A phenylalanine near the end of the target's chain lends its aromatic ring to a mostly helical site, which it shares with other hydrophobic side chains and several lysines and arginines. The target is a phage transcriptional activator of the RinA family, from Bacillota, or possibly one domain of it. The binder is a 71-residue minibinder.

Target sequence: MNYYKATEKFLYNYKPLKISIKNMESELEELEPIGVSAINYENEKTGITYKINKIVENEAIDLISKKELLKDRIEKTKRLVNRIERALETLNDSERKIIEKRYFEAKQWWQIAHAVRYSEFWCREIRKQAVNKIAVSLFGVDVLENDVVAN

Starting binder: SLLEAFKRFLEDDDEDEDEDEDDEEDNLVLLRAAAANDDFELFATMAENLFPPELSRELVEAFEEYRRERQ

Co-folded model of the target and the binder:
Amino acid sequence: MNYYKATEKFLYNYKPLKISIKNMESELEELEPIGVSAINYENEKTGITYKINKIVENEAIDLISKKELLKDRIEKTKRLVNRIERALETLNDSERKIIEKRYFEAKQWWQIAHAVRYSEFWCREIRKQAVNKIAVSLFGVDVLENDVVAN
Amino acid sequence: SLLEAFKRFLEDDDEDEDEDEDDEEDNLVLLRAAAANDDFELFATMAENLFPPELSRELVEAFEEYRRERQ
């Protein structure tokens, strides 16, 4: 199994995951009750009003369920983002800056080299070491001693 | 069956890809690594972010069945 490449894909997904969280949080906020839900009770009628109230009650139950599902997805996605951020804590400042520029900001190597004042070759070498550290943090024993791929 | 299709999905060979090429669109490597590492949260959460709900549910269910078979 290519854990180095998998770690790179995970890092490339960091910014999309953070954007997904913001989008889901906005969606959750938009699921608040529509501001007209309380307006219709001034003119109640027995039969028709009873059926309308049941429809509104069922829609409220569906909304609560939808909110709970969305909250769960937000929390799961946040935990994944936290795993990446925690893995980055194992890096020194140069390693972290190179990873952030390459994988989060999608900078090209000449841009990264200019920003950190290293050659492109050295930036690539530092990136490789940083990715290996992150891979161990994310996949642990499987990176170091996993024979499952050899089966 | 869905389980058999999932097994073939996991057997796909990722080693031919060059790290110097632009690989940011191939998120399947990540899902395969999560499955091989038995990392349910990584697999399920990434699948949910990559695919529509119906497909992500099927992937997660297939992975759950795969895990049970290997227990």

Every structure and binding effect described here comes from computation, and none has been measured. Each variant is compared with the parent sequence, the best design up to that point.

## Variant 1

Problem: What does Asp26Gln/Leu42Met do, removing a charge from binder helix 2 and placing a more flexible side chain in helix 3?

Solution: Computed binding stays level. Neither the starting design nor the variant can be placed reliably on the target, so there are no contacts to compare. The start remains the parent sequence.

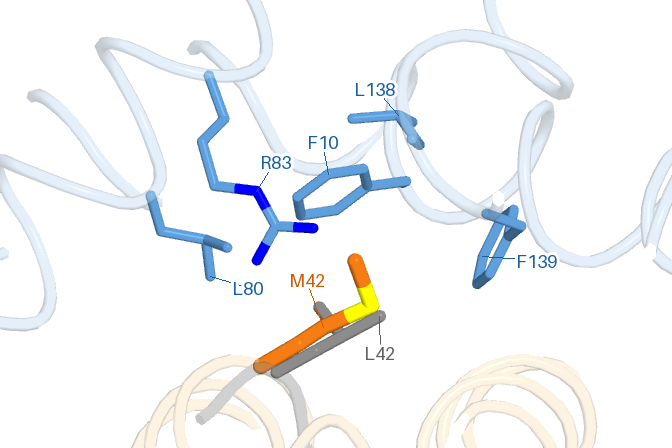
Leu42Met near target Phe10, Leu80 and Phe139, with the old side chain gray, the new one orange and target residues blue. Throughout, dashed lines are the polar contacts of just the one model drawn; the discussion ignores those that don't recur across predictions.

## Variant 2

Problem: Ala33Val/Arg70His adds bulk to helix 2 and replaces an arginine in helix 4. How does the binder respond?

Solution: There is no real change in computed binding, and both edits are dropped. The binder's placement is still uncertain, so this says little about either position.

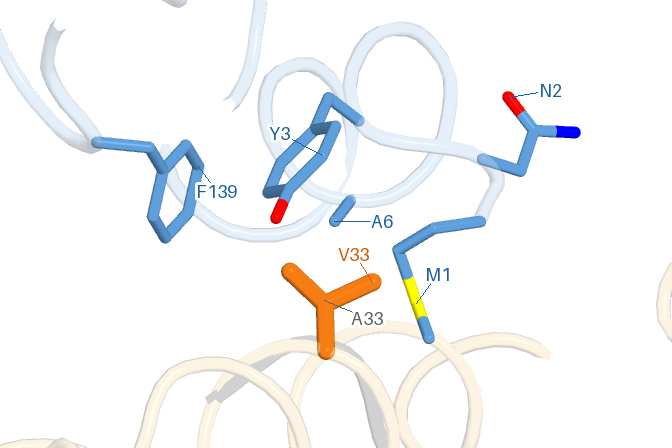
Ala33Val with target Met1, Tyr3, Ala6 and Phe139.

## Variant 3

Problem: What follows when Arg32Glu reverses a charge in helix 2?

Solution: Computed binding goes up, and the edit enters the parent sequence. A credible pose now appears, with Glu32 resting against target Met1. Added negative charge may suit this basic site, but Glu32 forms no salt bridge, and its contact alone does not explain the gain.

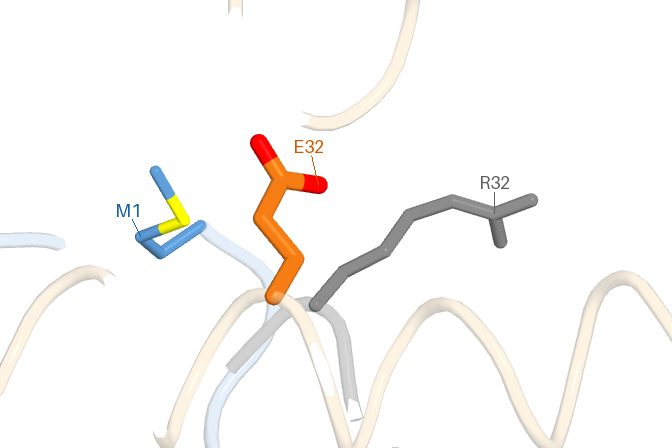
Arg32Glu beside target Met1.

## Variant 4

Problem: Asn37Glu puts a longer, acidic side chain in helix 2. What is the effect?

Solution: Computed binding goes down sharply, and the edit is discarded. Asn37 lies against target Phe139, whereas with Glu37 the binder has no dependable pose. This parent sequence may hold its position too loosely to accommodate a charge beside the ring.

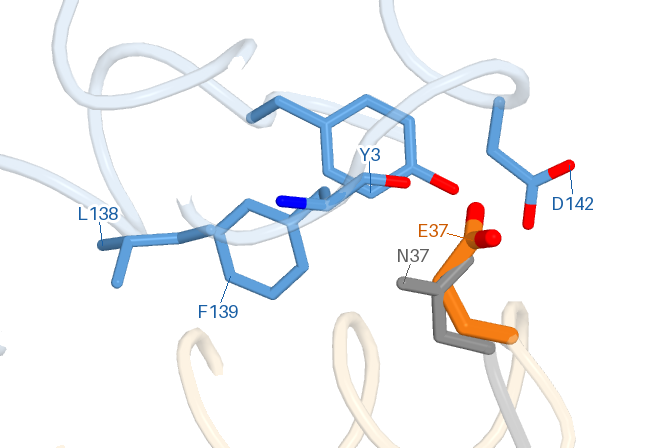
Asn37Glu laid onto the earlier design's pose, with target Tyr3, Leu138 and Phe139.

## Variant 5

Problem: Glu41Asp/Leu42Met shortens an acid in helix 3 and swaps its branched neighbor for methionine. How does the pair fare?

Solution: The pair raises computed binding and is carried forward. Asp41 keeps the salt bridge to target Arg79 but loses the packing that glutamate had there. Met42, like leucine, nestles against target Phe10, Leu80 and Phe139.

Further along, binder Thr45 gains contact with target Thr77, while binder Glu48 meets Arg73 and pairs with Lys76. Helix 3 may be better seated, though neither edit can be credited alone.

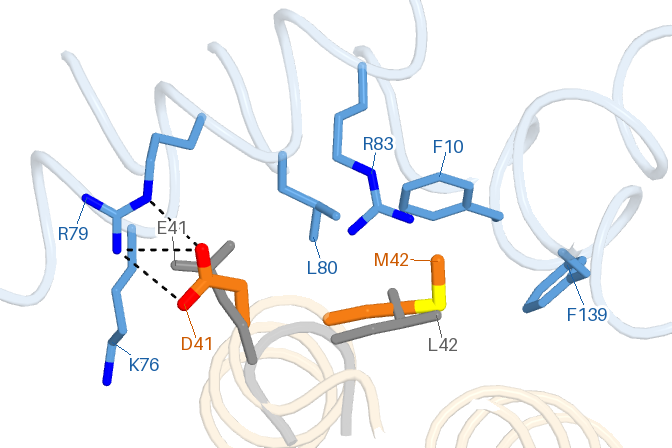
Glu41Asp/Leu42Met among target Phe10, Arg79, Leu80 and Phe139.

## Variant 6

Problem: What comes of Asp41Glu/Asn49His, which restores the longer acid and adds a ring later in helix 3?

Solution: Up goes computed binding, making this the parent sequence. Glu41 keeps the salt bridge to target Arg79 and also lies along Lys76 and Arg79. Where Asn49 met only target Leu17, His49 covers Asn13, Pro16 and Leu17 and hydrogen-bonds to Asn13.

Histidine's flat, polar ring plausibly suits this mixed patch, although the two edits are not separated. Elsewhere, binder Ala36 reaches target Met1 and binder Leu30 leaves Ala6.

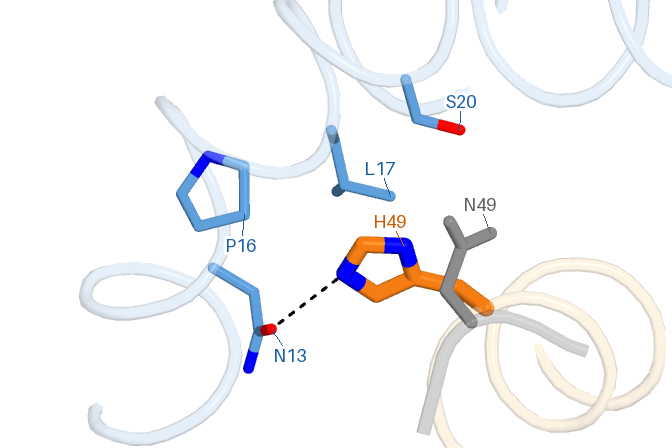
Asn49His with target Asn13, Pro16, Leu17 and Ser20.

## Variant 7

Problem: Ala33Ser/Glu41Asn adds a hydroxyl in helix 2 and neutralizes an acid in helix 3. Where does that leave the design?

Solution: Computed binding falls steeply, so the parent sequence stands. Ala33 sits against target Tyr3 and Phe139, and Glu41 pairs with Arg79, but the variant loses any reliable placement. A hydroxyl may be costly between aromatic rings, and asparagine cannot form a salt bridge. Either edit, or both, could be responsible.

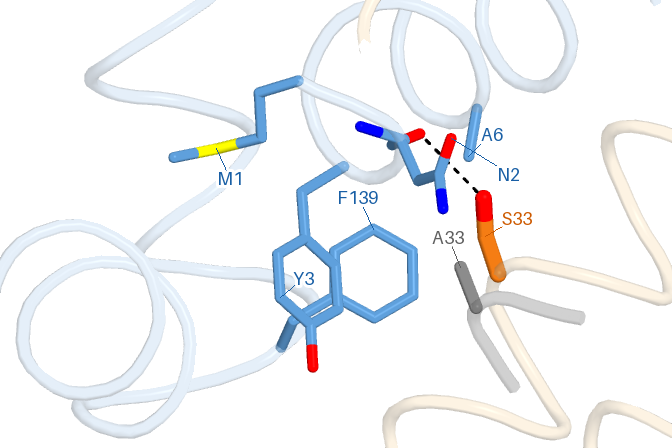
Ala33Ser with target Met1, Tyr3, Ala6 and Phe139.

## Variant 8

Problem: What happens when Glu48Ile/Leu50Met trades an acid for a hydrophobic residue and replaces a nearby leucine in helix 3?

Solution: Computed binding holds steady, and neither edit is kept. Ile48 gives up glutamate's salt bridges to target Arg73 and Lys76 and leans on Arg73 instead. Leu50 only grazes target Asn13, Met50 grazes Lys9 and Asn13, and binder Leu30 regains Ala6. The salt bridges at position 48 appear replaceable, perhaps because arginine's long side chain also offers a packing surface.

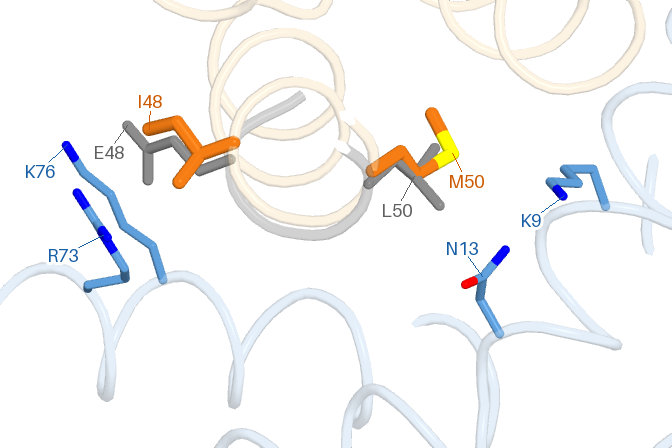
Glu48Ile/Leu50Met with target Lys9, Asn13, Arg73 and Lys76.

## Variant 9

Problem: Leu30Val/Ala44Glu/Glu48Leu shortens a side chain in helix 2 and moves an acid one turn back along helix 3. What results?

Solution: This variant lifts computed binding and becomes the parent sequence. Val30 retains leucine's contacts with target Lys9 and Phe10 and adds Ala6. Ala44 hardly reached target Lys76, but Glu44 forms a salt bridge with it. Leu48, in place of an acid paired with Arg73 and Lys76, packs against Arg73 and makes a backbone hydrogen bond to it.

Binder Glu41 loses its packing against Arg79, and binder Met46 its contact with Asn13. Lys76 thus keeps an acidic partner while Arg73 gets a hydrophobic one, a plausible advantage, though no edit is tested alone.

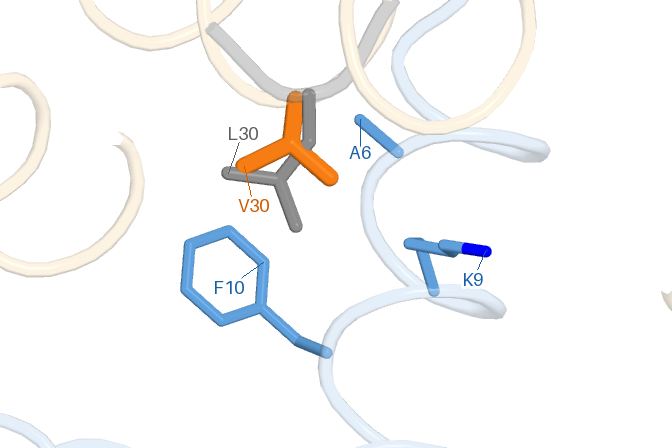
Leu30Val with target Ala6, Lys9 and Phe10.

## Variant 10

Problem: How does the current parent sequence respond to Val29Ile/Asn37Glu, both in helix 2?

Solution: Computed binding is about the same, and the edits are set aside. Ile29 touches target Lys5 and Ala6, as valine does. Asn37 hydrogen-bonds to the backbone of target Phe139; Glu37 bonds to Tyr3 instead and lies against both rings.

Asn37Glu was very costly in variant 4, so its effect depends on the surrounding sequence. The interface may now be secure enough to accommodate it.

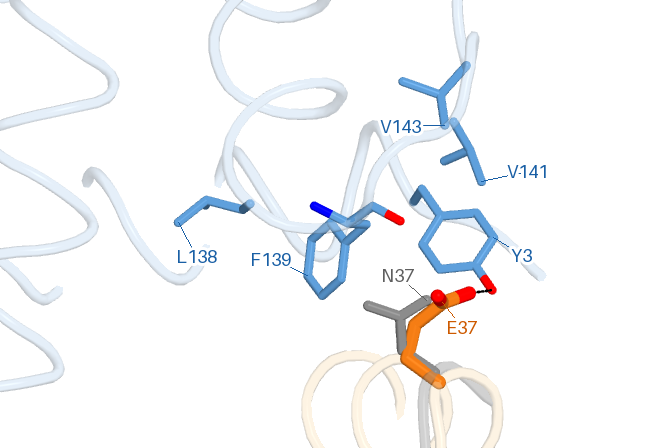
Asn37Glu with target Tyr3, Leu138 and Phe139.

## Variant 11

Problem: What does Val29Ile, one extra carbon in helix 2, do by itself?

Solution: It leaves computed binding essentially unchanged, and valine stays. Ile29 adds target Asn2 to the contacts with Lys5 and Ala6, showing that an additional contact need not improve the prediction.

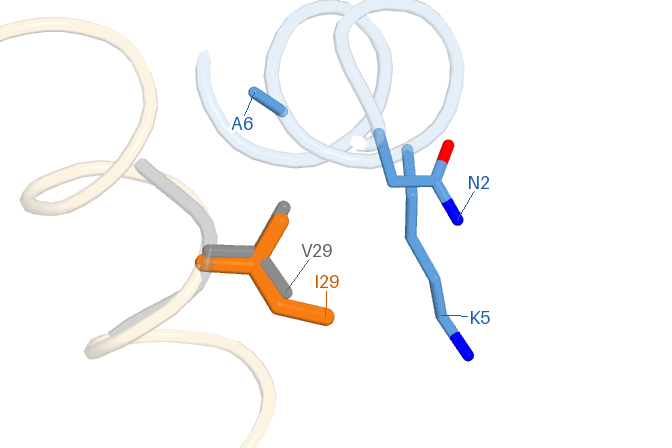
Val29Ile with target Asn2, Lys5 and Ala6.

## Variant 12

Problem: Asp26Gln now comes alone, replacing an acid in helix 2 with an amide. What is the outcome?

Solution: Computed binding scarcely moves, and Asp26 is retained. Aspartate forms a salt bridge with target Lys5 and rests on Lys9, while glutamine merely brushes Lys9. The bridge seems to contribute little, perhaps because water competes for both charges.

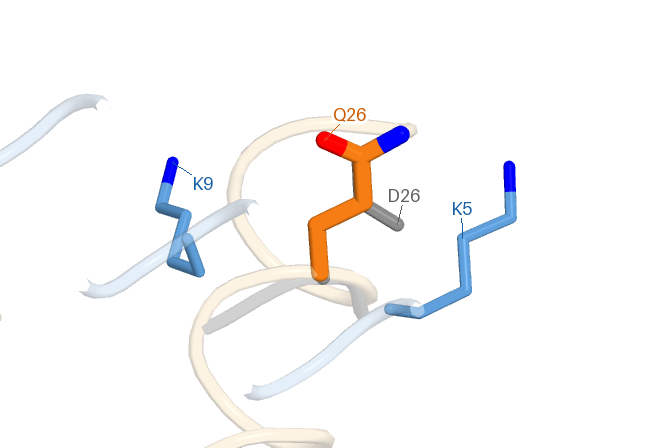
Asp26Gln with target Lys5 and Lys9.

## Variant 13

Problem: What does Asp16Leu/Val29Ile do, pairing a hydrophobic loop edit with isoleucine in helix 2?

Solution: No clear shift in computed binding follows, so the parent sequence remains. Neither residue at position 16 has a lasting contact with the target, and Ile29 matches valine's contacts with target Lys5 and Ala6.

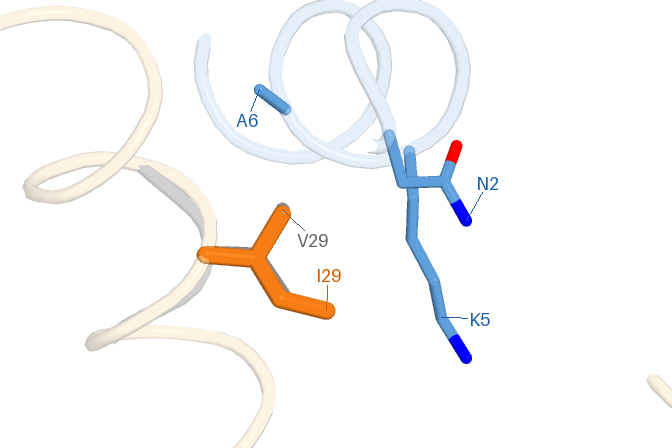
Val29Ile alongside target Asn2, Lys5 and Ala6.

## Variant 14

Problem: Asp26Gln/Glu32Lys removes one negative charge from helix 2 and reverses another. How does it compare?

Solution: Computed binding is much as before, and the edits are not adopted. Gln26 loses the bridge to target Lys5 but still rests on Lys9. Lys32 lies against target Met1, just as glutamate does. Despite the gain from Arg32Glu, position 32 apparently needs no negative charge in this parent sequence.

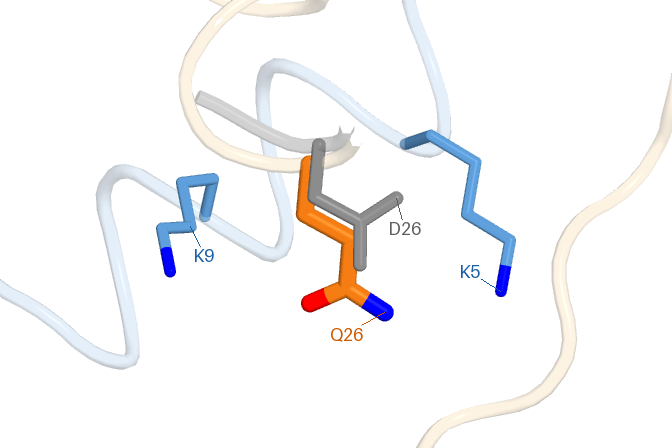
Asp26Gln near target Lys5 and Lys9.

## Variant 15

Problem: What is the effect of Glu32Gln/Leu48Pro/Arg70Ile, with one edit each in helices 2, 3 and 4?

Solution: Computed binding goes down, and the variant is dropped. Gln32 loses steady contact with target Met1. Pro48 only skims target Arg73, without leucine's packing or backbone hydrogen bond. Position 70 has no regular target contact either way.

Binder His49 also loses its hold on target Asn13, and binder Asp26 its bridge to Lys5. New contacts from binder Val29, Glu44 and Met46 to Asn2, Lys76 and Asn13, respectively, do not compensate. Proline distorting helix 3 is a likely cause, but it is not isolated.

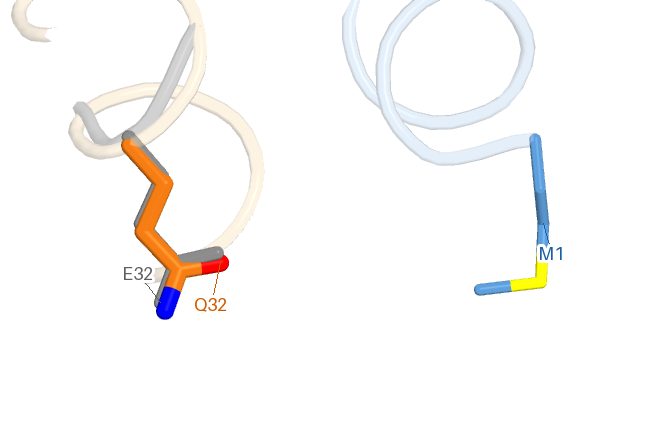
Glu32Gln beside target Met1.

## Variant 16

Problem: Asp26Gln/Asn27Gly changes adjacent residues in helix 2, removing one side chain entirely. What happens?

Solution: The change makes little difference to computed binding and is not kept. Asp26's salt bridge to target Lys5 and Asn27's hydrogen bond to Lys9 both disappear, leaving only glancing contact with Lys9. These polar links appear dispensable.

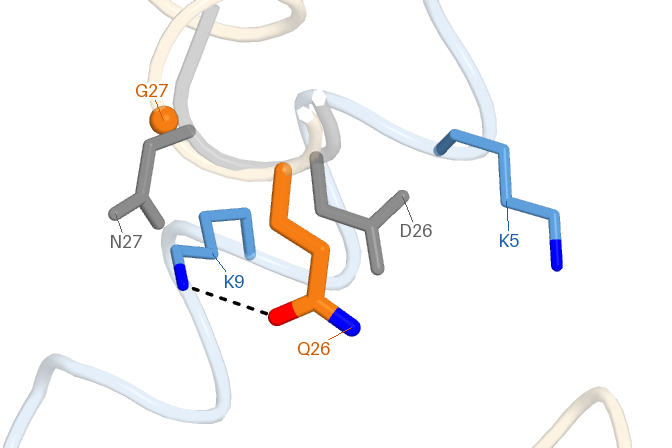
Asp26Gln/Asn27Gly with target Lys5 and Lys9.

## What the target wants

The best design overall is variant 9, which differs from the start by Leu30Val/Arg32Glu/Leu42Met/Ala44Glu/Glu48Leu/Asn49His. Its computed binding is far higher, and its interface is predicted with confidence.

Final binder: SLLEAFKRFLEDDDEDEDEDEDDEEDNLVVLEAAAANDDFEMFETMALHLFPPELSRELVEAFEEYRRERQ

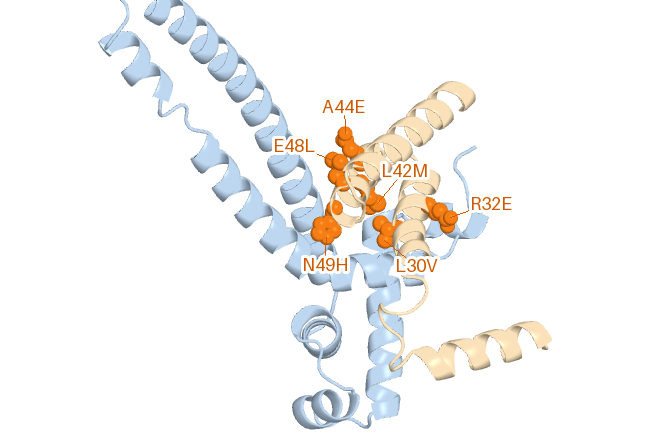
The final complex, with the target pale blue, the binder pale orange and side chains that differ from the start as orange spheres.

The predictions favor two binder helices covering the target's hydrophobic patch. Binder Val30, Met42 and Met46 gather around target Phe10, with Ala33 and Met42 at Phe139, and Thr45 and Met46 at Leu80. Alongside, they favor acids facing basic residues: binder Asp39 with target Arg83, Glu41 with Arg79, and Glu44 with Lys76. Some of these positions are never edited, so their support comes from the modelled structure alone.

The favored design also has a hydrophobic side chain at binder position 48 against target Arg73, and histidine at 49 across Asn13, Pro16 and Leu17. Binder positions 26, 27 and 29 tolerate the changes tried, and 32 accepts glutamate or lysine against Met1. Asparagine is the safer choice at 37, where glutamate's effect depends on context.

The predictions argue against combining a polar residue at binder position 33 with loss of the acid at 41, and they suggest keeping proline out of helix 3.